# Side-chain recognition between a minibinder and a clostridial isoprenyl transferase

The target was an isoprenyl transferase from Clostridia.

Target sequence: MFFFKKHKISEELDMSNIPQHIGIIMDGNGRWAKKRGLPRSAGHRAGAETLKKIVVYCNKIGVKSITAYAFSTENWNRPQAEVDALMELLYMYLGQVEEQFAGTNVILRVIGDRSALPEKINKAIDYAESYTSKNTGLVLNVALNYGGRDEICRAARLAAKAVETGEIKAEDITEEYMSSLMYTKDVPELDLIIRPSGEVRLSNFLLWQAAYAEFWFDSINWPDFSEKDMERAVLDYQKRNRRFGKV

Starting minibinder sequence: MSEEEFKYELKKELDRLNELERAIESGEIKQDPDDNDVLFKGFLALDKIGKKFNVTDEKFVSHFR

The two are predicted to dock like this:
């Protein structure tokens, strides 16, 4: 006999201490599919639905931004044909932005190095960002062609050029200045990183931003990750902050 | 379009994608370097089924159980 226990988590949430920016490494889609005798693509389809549900839930509880690692660093080491397929999938997804985000009030942003992306992809990104730009809710950053080490190198190059042109002095390269050069400069500081599916590591995700973030790891594969699992992660985050009495 | 037709088309495509994936992993078929990755092609094929039958993502994924 199976009983579904009614969870009281929403009544326990401290709405005055919601993490403002959550990073998510969406791991376990392939494993999830394999367990079910499904192709990996079905797992990734299920994972995309999970992301949408979690974004809507987080927007509802007051999270200001999610940065999603749409494809792990392992994906960027793939042969060129796989990279080309990723670009086609991205193009399809960006063309679906109206269907996927209508009525959610979510702002979509793509972060990462766009300079190497085909013109048609960059135009599709611009369209999707423009379509959602009037919204005032949660900012969803989709990390594409992104690496934390590359992001830091990019910031270093920008700082070096600013010194070279006399805009700033070398001693003006502070932590605040470097933060202003990150792809995430326009959203709150990263409070929490979530990685399901049993791995305990960052995989080159948000290396600069993670310096003071809380980490939450779990064994659940991403397609099985639910609003209740997100609520558990937020409650755990709140427990850690209550010890210090600080945001 | 009927739910029976949707389930049939979905099952047929899932079976095809499973067999293709198995054959590539075993080395029975070599992926053409000019083709896109089977993972992403499979994602596109499943998306086309969802659009053809005008089902929501939630309903579509519910059939993976």
């Amino acid at each position: 006999m199976f009983f579904f226990k009614k969870h009281k988590i929403s009544e326990e949430l401290d709405m005055s201490n919601i993490p403002q920016h959550i990073g998510i490494i969406m791991d376990g889609n392939g494993r999830w599919a394999k367990k079910r005798g499904l192709p990996r693509s079905a797992g990734h389809r299920a994972g995309a639905e999970t992301l949408k549900k979690i974004v809507v839930y987080c927007n509802k509880i007051g999270v200001k931004s999610i940065t999603a690692y749409a494809f792990s660093t392992e994906n960027w080491n793939r042969p060129q044909a796989e990279v080309d397929a990723l670009m086609e999938l991205l193009y399809m997804y960006l063309g679906q932005v109206e269907e996927q985000f209508a009525g959610t009030n979510v702002i979509l942003r793509v972060i990462g190095d766009r300079s190497a992306l085909p013109e048609k992809i960059n135009k599709a990104i611009d369209y999707a960002e423009s379509y959602t730009s009037k919204n005032t809710g949660l900012v969803l950053n989709v990390a594409l062609n992104y690496g934390g080490r590359d992001e830091i190198c990019r910031a270093a190059r920008l700082a070096a050029k600013a010194v070279e042109t006399g805009e700033i002095k070398a001693e003006d390269i502070t932590e605040e200045y470097m933060s202003s050069l990150m792809y995430t400069k326009d959203v709150p500081e990263l409070d929490l990183i979530i990685r399901p599916s049993g791995e305990v590591r960052l995989s080159n995700f948000l290396l600069w931003q993670a310096a003071y973030a809380e980490f939450w790891f779990d064994s659940i594969n991403w397609p099985d990750f639910s609003e209740k699992d997100m609520e558990r992660a937020v409650l755990d985050y709140q427990k850690r902050n209550r010890r210090f009495g600080k945001v | 379009m009927s739910e029976e037709e949707f389930k049939y088309e979905l099952k047929k495509e899932l079976d095809r994608l499973n067999e293709l994936e198995r054959a590539i992993e075993s080395g029975e078929i070599k992926q053409d370097p000019d083709d896109n990755d089977v993972l992403f092609k499979g994602f596109l094929a499943l998306d086309k089924i969802g659009k053809k039958f005008n089902v929501t993502d939630e309903k579509f994924v519910s059939h993976f159980r």

All structures and binding outcomes described here were computed, not measured.

## 1. Tyrosine in place of Arg65

With tyrosine in place of the binder's Arg65, predicted affinity turned out far higher than that of the starting design. The terminal arginine had made no lasting contact. Tyrosine lay against the target's Trp32 and Arg36 and hydrogen-bonded to the backbone of its Pro223, while binder Lys41 gained contact with target Ala85. A ring tipped with a hydroxyl can pack and bond at once, which probably anchored the chain end. This variant became the template for further mutations.

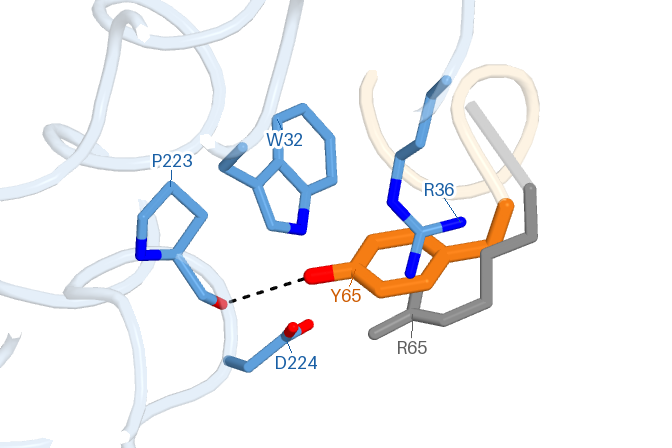
Tyrosine (orange) in place of Arg65 (gray), with target Trp32, Arg36, Pro223 and Asp224 in blue. Here and below, any dashes link polar atoms that lie close in one sampled model; the text counts only contacts that most of the models share.

## 2. Glutamine in place of Asn36

The variant with glutamine in place of Asn36 was modelled as a severely compromised binder. Asparagine, in the binder's second helix, had rested against target Glu82. The variant could not be placed reliably on the target, so its contacts were unknown. Since the amide was retained, the extra methylene may have carried it beyond a useful position.

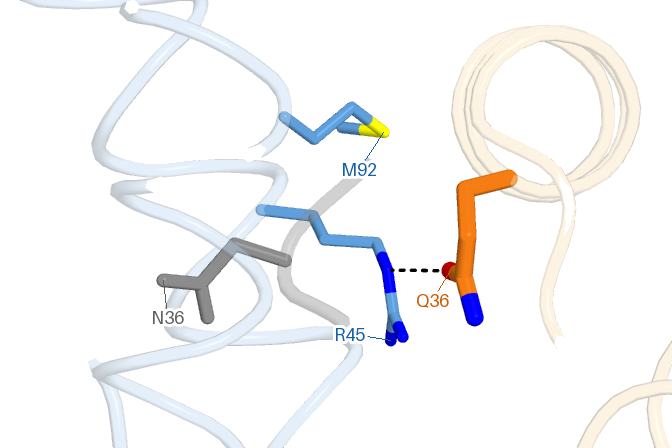
Glutamine in place of Asn36, with the template overlaid on the new pose and target Arg45 and Met92 shown.

## 3. Leucine in place of Glu25, glycine in place of Asp47

With leucine in place of Glu25 and glycine in place of Asp47, affinity was estimated to be far below the template's. Glu25 had only grazed target Lys34, whereas Asp47 had formed a salt bridge with target Arg45 and touched Met92. No dependable binding mode emerged. Glycine removes a side chain and tends to loosen helices, a plausible cause, but neither mutation was tested alone.

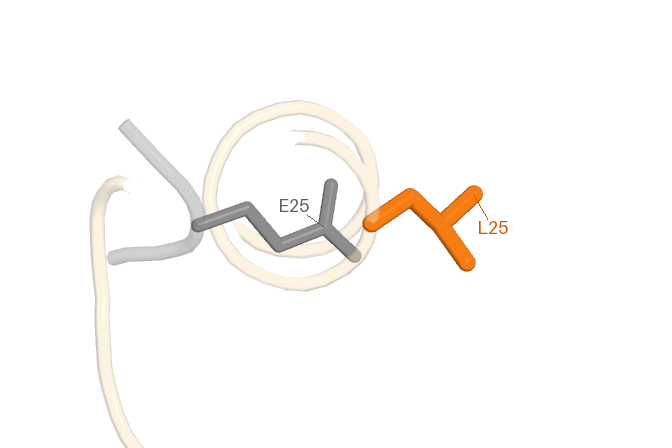
Leucine in place of Glu25, with the template overlaid on the new pose and no target residue near enough to draw.

## 4. Lysine in place of Ala23, isoleucine in place of Leu44

Computed affinity rose with lysine in place of Ala23 and isoleucine in place of Leu44. Position 23 made no persistent contact before or after. Leu44 had met only target Glu88, while isoleucine also reached the hydrophobic Leu89 and Met92, and binder Asn36 gained a hydrogen bond to target Arg40. Broader nonpolar packing was a possible explanation, though the two effects were not separated. Both mutations entered the template.

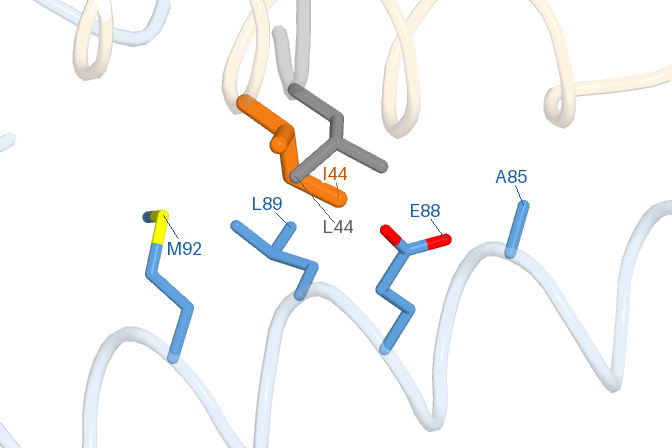
Isoleucine in place of Leu44, beside target Ala85, Glu88, Leu89 and Met92.

## 5. Glutamate in place of Asp47

The variant with glutamate in place of Asp47 behaved in prediction as a much poorer binder. Aspartate had paired with the target's Arg45, touched its Met92 and hydrogen-bonded to its Gln96. With glutamate, the arrangement of the complex was uncertain. The charge was unchanged, which suggested that side-chain length mattered here.

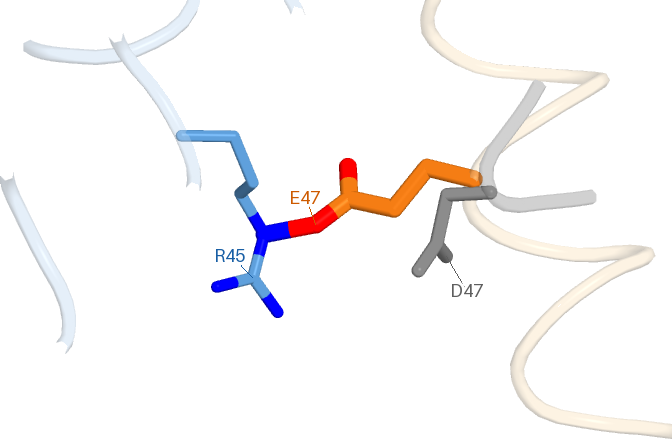
Glutamate in place of Asp47, with the template superimposed on the new pose and target Arg45 shown.

## 6. Glutamine in place of Glu21

With glutamine in place of Glu21, estimated affinity was much lower than the template's. This first-helix glutamate had lain against target Pro39 and Arg40 and hydrogen-bonded to the latter's backbone. Glutamine kept none of these contacts, and binder Asn18 and Phe40 parted from target Leu38 and Phe71, respectively. A carboxylate accepts hydrogen bonds more strongly than an amide and may have held the helix in register.

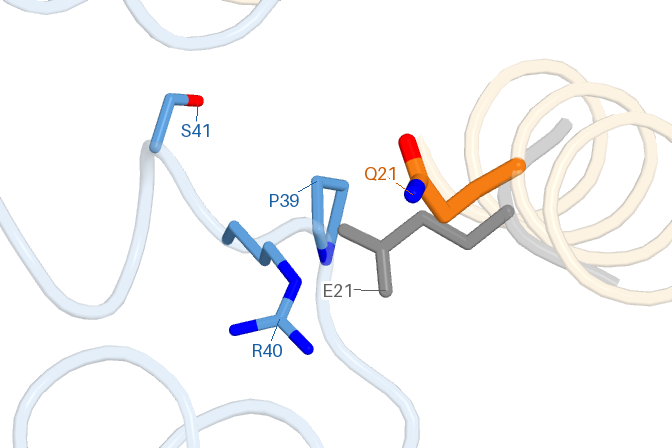
Glutamine in place of Glu21, near target Pro39, Arg40 and Ser41.

## 7. Isoleucine in place of Phe64

Predicted affinity turned out lower with isoleucine in place of Phe64. From the third helix, phenylalanine had touched target Trp32, Leu38 and Ala42, and isoleucine retained Trp32 and Ala42. The cost may have lain less in the missing contact than in isoleucine's branching next to the backbone, which restricts its fit within a helix.

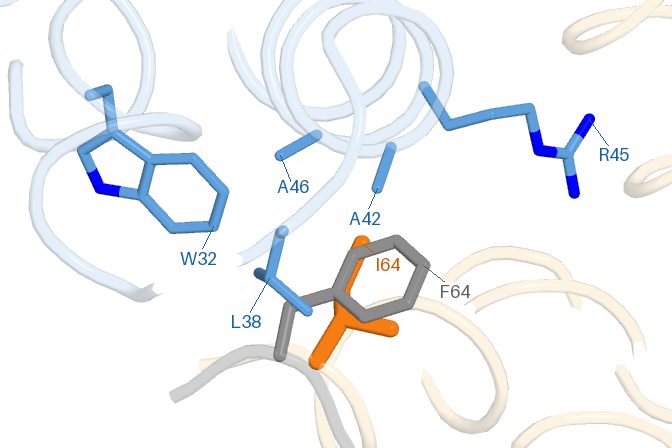
Isoleucine in place of Phe64, among target Trp32, Leu38, Ala42, Arg45 and Ala46.

## 8. Methionine in place of Val38

The variant carrying methionine in place of Val38 was predicted to be a greatly weakened binder. Valine had merely brushed target Ser41, and methionine found no stable partner, so local contacts did not explain the result. Elsewhere, binder Asn36 lost its hydrogen bonds to target Arg40 and Glu82, binder Asp35 drew away from that glutamate, and binder Glu25 gained a salt bridge to that arginine. The longer side chain perhaps shifted the start of the second helix.

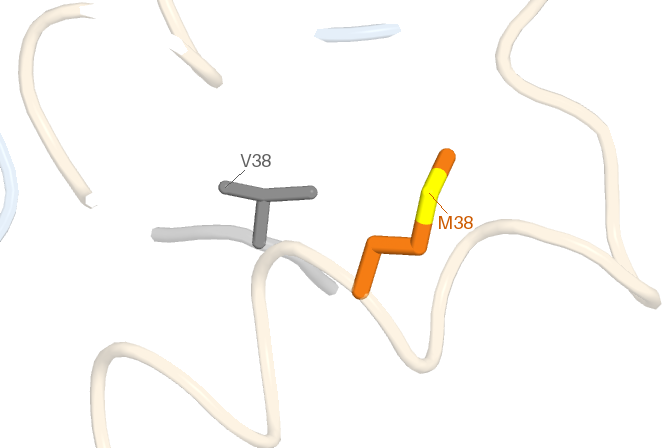
Methionine in place of Val38, with the template overlaid on the new pose and no target residue within drawing range.

## 9. Asparagine in place of Asp34, threonine in place of Val61

With asparagine in place of Asp34 and threonine in place of Val61, affinity was estimated to be below the template's. Loop position 34 went from a glancing contact with target Arg78 to a hydrogen bond through its own backbone. Val61 had fitted against target Arg45, Ala46 and Glu49, of which threonine kept only Arg45. Exchanging a methyl for a hydroxyl may have spoiled this packing, although the paired mutations left the cause open.

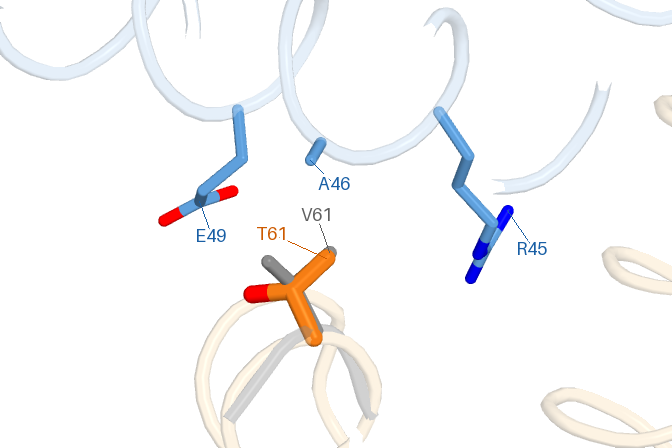
Threonine in place of Val61, beside target Arg45, Ala46 and Glu49.

## 10. Histidine in place of Leu39, glutamate in place of Phe60

Modelled affinity fell steeply with histidine in place of Leu39 and glutamate in place of Phe60. Leu39 had nestled among target Arg40, Ser41 and His44, its backbone bonded to the serine, and Phe60 had leaned on target Arg45. No trustworthy complex was obtained. Each mutation made a hydrophobic contact residue polar, and either could have been responsible.

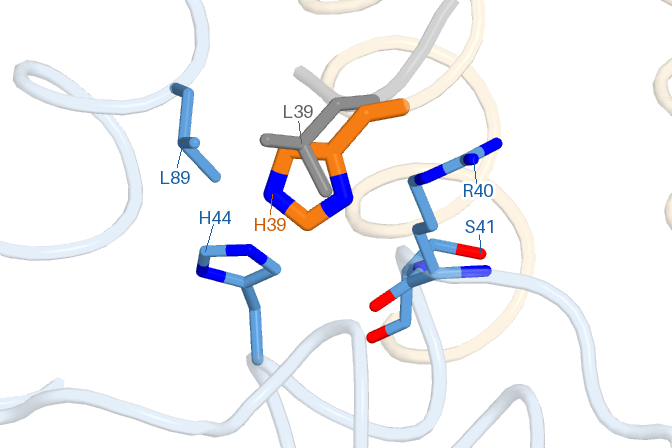
Histidine in place of Leu39, with target Arg40, Ser41, His44 and Leu89.

## 11. Arginine in place of Leu14

The variant with arginine in place of Leu14 was computed to be a heavily compromised binder. Leucine had covered Leu38 and Pro39 in a target loop, and without it the binder's placement was doubtful. A long, charged side chain was probably ill suited to that nonpolar patch.

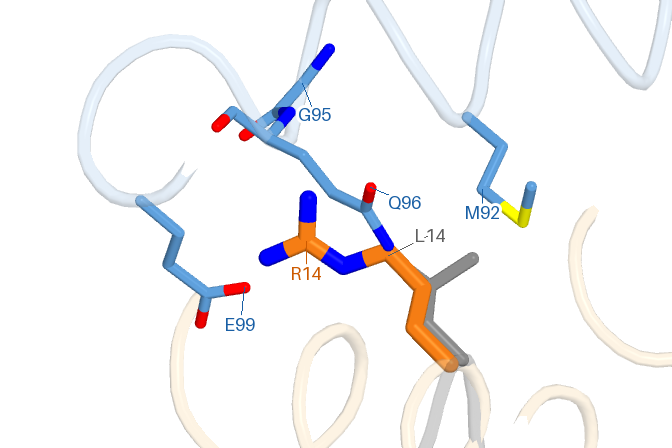
Arginine in place of Leu14, with the template superimposed on the new pose and target Met92, Gly95, Gln96 and Glu99 shown.

## 12. Tyrosine in place of Phe43, glutamate in place of Phe64

With tyrosine in place of Phe43 and glutamate in place of Phe64, expected affinity lay far below the template's. Phe43 had sat among target His44, Arg45, Leu89, Met92 and Tyr93, and Phe64 against target Trp32, Leu38 and Ala42. The new contacts could not be assigned with confidence. Burying either a hydroxyl or a carboxylate without a partner is costly, so both mutations may have contributed.

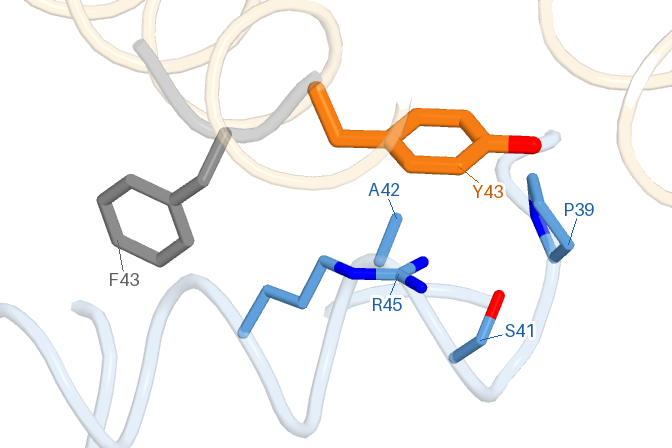
Tyrosine in place of Phe43, with the template overlaid on the new pose and target Pro39, Ser41, Ala42 and Arg45 shown.

## 13. Aspartate in place of Asn36, lysine in place of Tyr65

Predicted affinity dropped with aspartate in place of Asn36 and lysine in place of Tyr65. Asparagine had hydrogen-bonded to target Arg40 and Glu82. Aspartate formed salt bridges with target Arg40 and Arg78, but brought its negative charge close to Glu82. Lysine still touched target Trp32 but lacked tyrosine's bond to the Pro223 backbone. Repulsion, the missing bond or both apparently outweighed the new ion pairs.

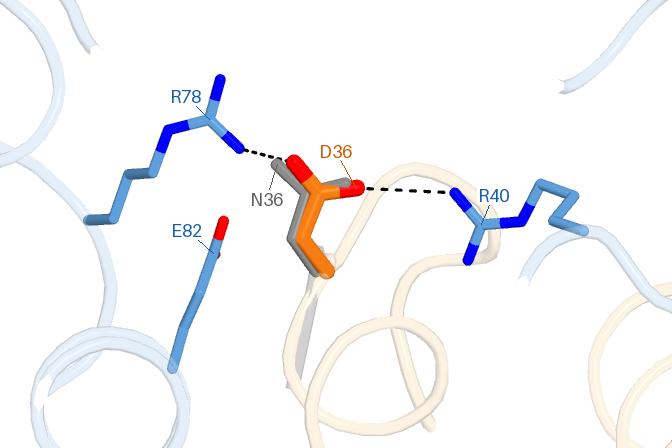
Aspartate in place of Asn36, among target Arg40, Arg78 and Glu82.

## 14. Leucine in place of Phe43

The variant with leucine in place of Phe43 behaved in prediction as an improved binder. Leucine kept contact with target His44, Arg45 and Leu89, gave up Met92 and Tyr93, and packed against Ser41 where there had been a backbone hydrogen bond. Binder Leu46 also left target Ala42, and binder Asp47 lost its salt bridge to target Arg45. These losses did not explain the gain, though a smaller residue may have seated more easily. The mutation joined the template.

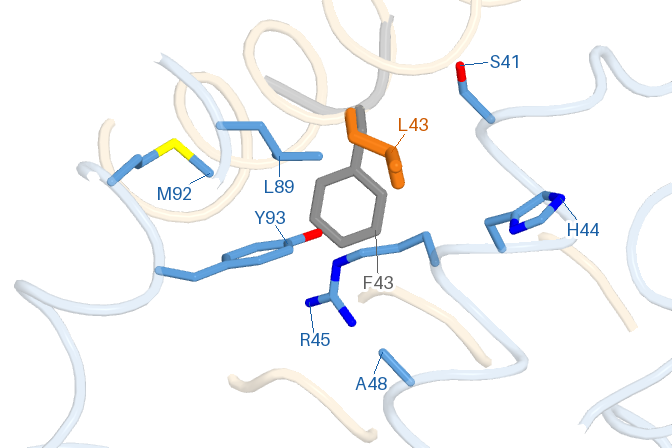
Leucine in place of Phe43, with target Ser41, His44, Arg45, Leu89, Met92 and Tyr93.

## 15. Arginine in place of Leu14, alongside Leu43

With arginine in place of Leu14, affinity was estimated to be far lower than that of the updated template. Leucine had rested on target Pro39, and arginine again left the binder without a reliable orientation. The same result in both backgrounds strengthened the inference that this site preferred a nonpolar residue.

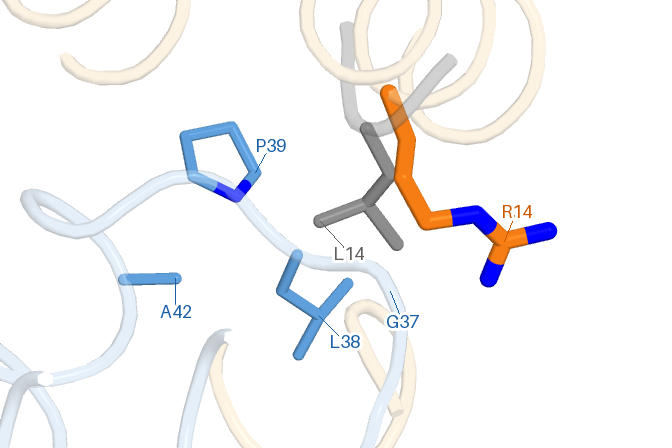
Arginine in place of Leu14, near target Gly37, Leu38, Pro39 and Ala42.

## 16. Leucine in place of Phe64

Computed affinity was essentially unchanged with leucine in place of Phe64. Leucine preserved the ring's contacts with target Ala42 and Arg45, but not with Trp32 or Leu38. Aromaticity thus seemed dispensable, and the contrast with isoleucine pointed to shape, although the templates differed. Phenylalanine was retained.

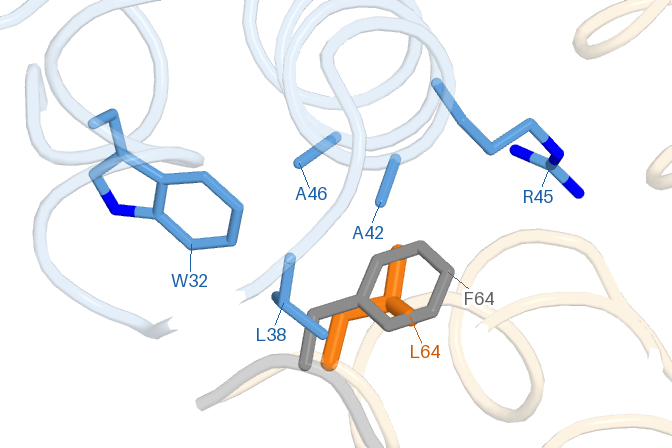
Leucine in place of Phe64, among target Trp32, Leu38, Ala42, Arg45 and Ala46.

## 17. Arginine in place of Asp57

The variant with arginine in place of Asp57 was modelled as a binder roughly equivalent to the template. Aspartate had formed salt bridges with target Arg45 and Lys52 and a hydrogen bond to Gln100, while lying near the like-charged Glu49. Arginine packed against target Ala48, Glu49 and Gln100 and bonded to Gln96, but approached the positive Arg45. That target arginine gained contact with binder Leu46 and a salt bridge with binder Asp47, and lost binder Phe64. Gains and losses appeared to cancel, and aspartate stayed.

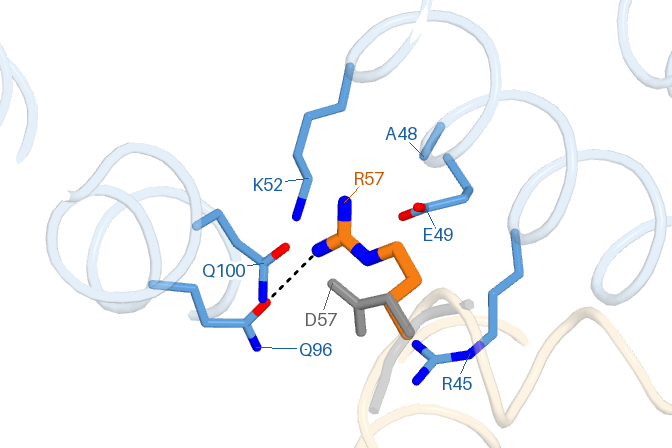
Arginine in place of Asp57, with target Arg45, Ala48, Glu49, Lys52, Gln96 and Gln100.

## The resulting design and the target's preferences

The best design was variant 14, predicted to bind far better than the start. It carried lysine in place of Ala23, leucine in place of Phe43, isoleucine in place of Leu44 and tyrosine in place of Arg65.

Final sequence: MSEEEFKYELKKELDRLNELERKIESGEIKQDPDDNDVLFKGLIALDKIGKKFNVTDEKFVSHFY

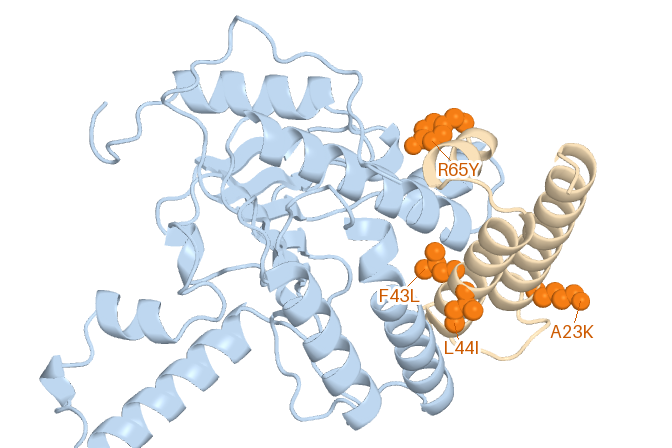
The final complex, with the target pale blue, the binder pale orange and side chains that differ from the start as orange spheres.

In the binder's first helix, the predictions favored nonpolar Leu14 against target Pro39 and the carboxylate of Glu21 at the backbone of target Arg40. In the second, they favored aliphatic Leu43 and, on the evidence of paired mutations, Leu39 and Ile44. With the unvaried Phe40, these covered the target helices bearing His44 and Leu89, flanked by the binder's short, polar Asn36 and Asp47. Toward the binder's end, the preferred pattern was hydrophobic packing at positions 60 and 61 (neither tested alone), phenylalanine or leucine at 64, and tyrosine at 65 to span target Trp32 and Pro223. Position 57 accepted either charge.

The predictions disfavored lengthening binder residues 36 or 47, neutralizing Glu21, and placing arginine at 14, isoleucine at 64 or methionine at 38, even though that last position scarcely met the target. Overall, they appeared to favor side chains of fitting size and shape over additional salt bridges.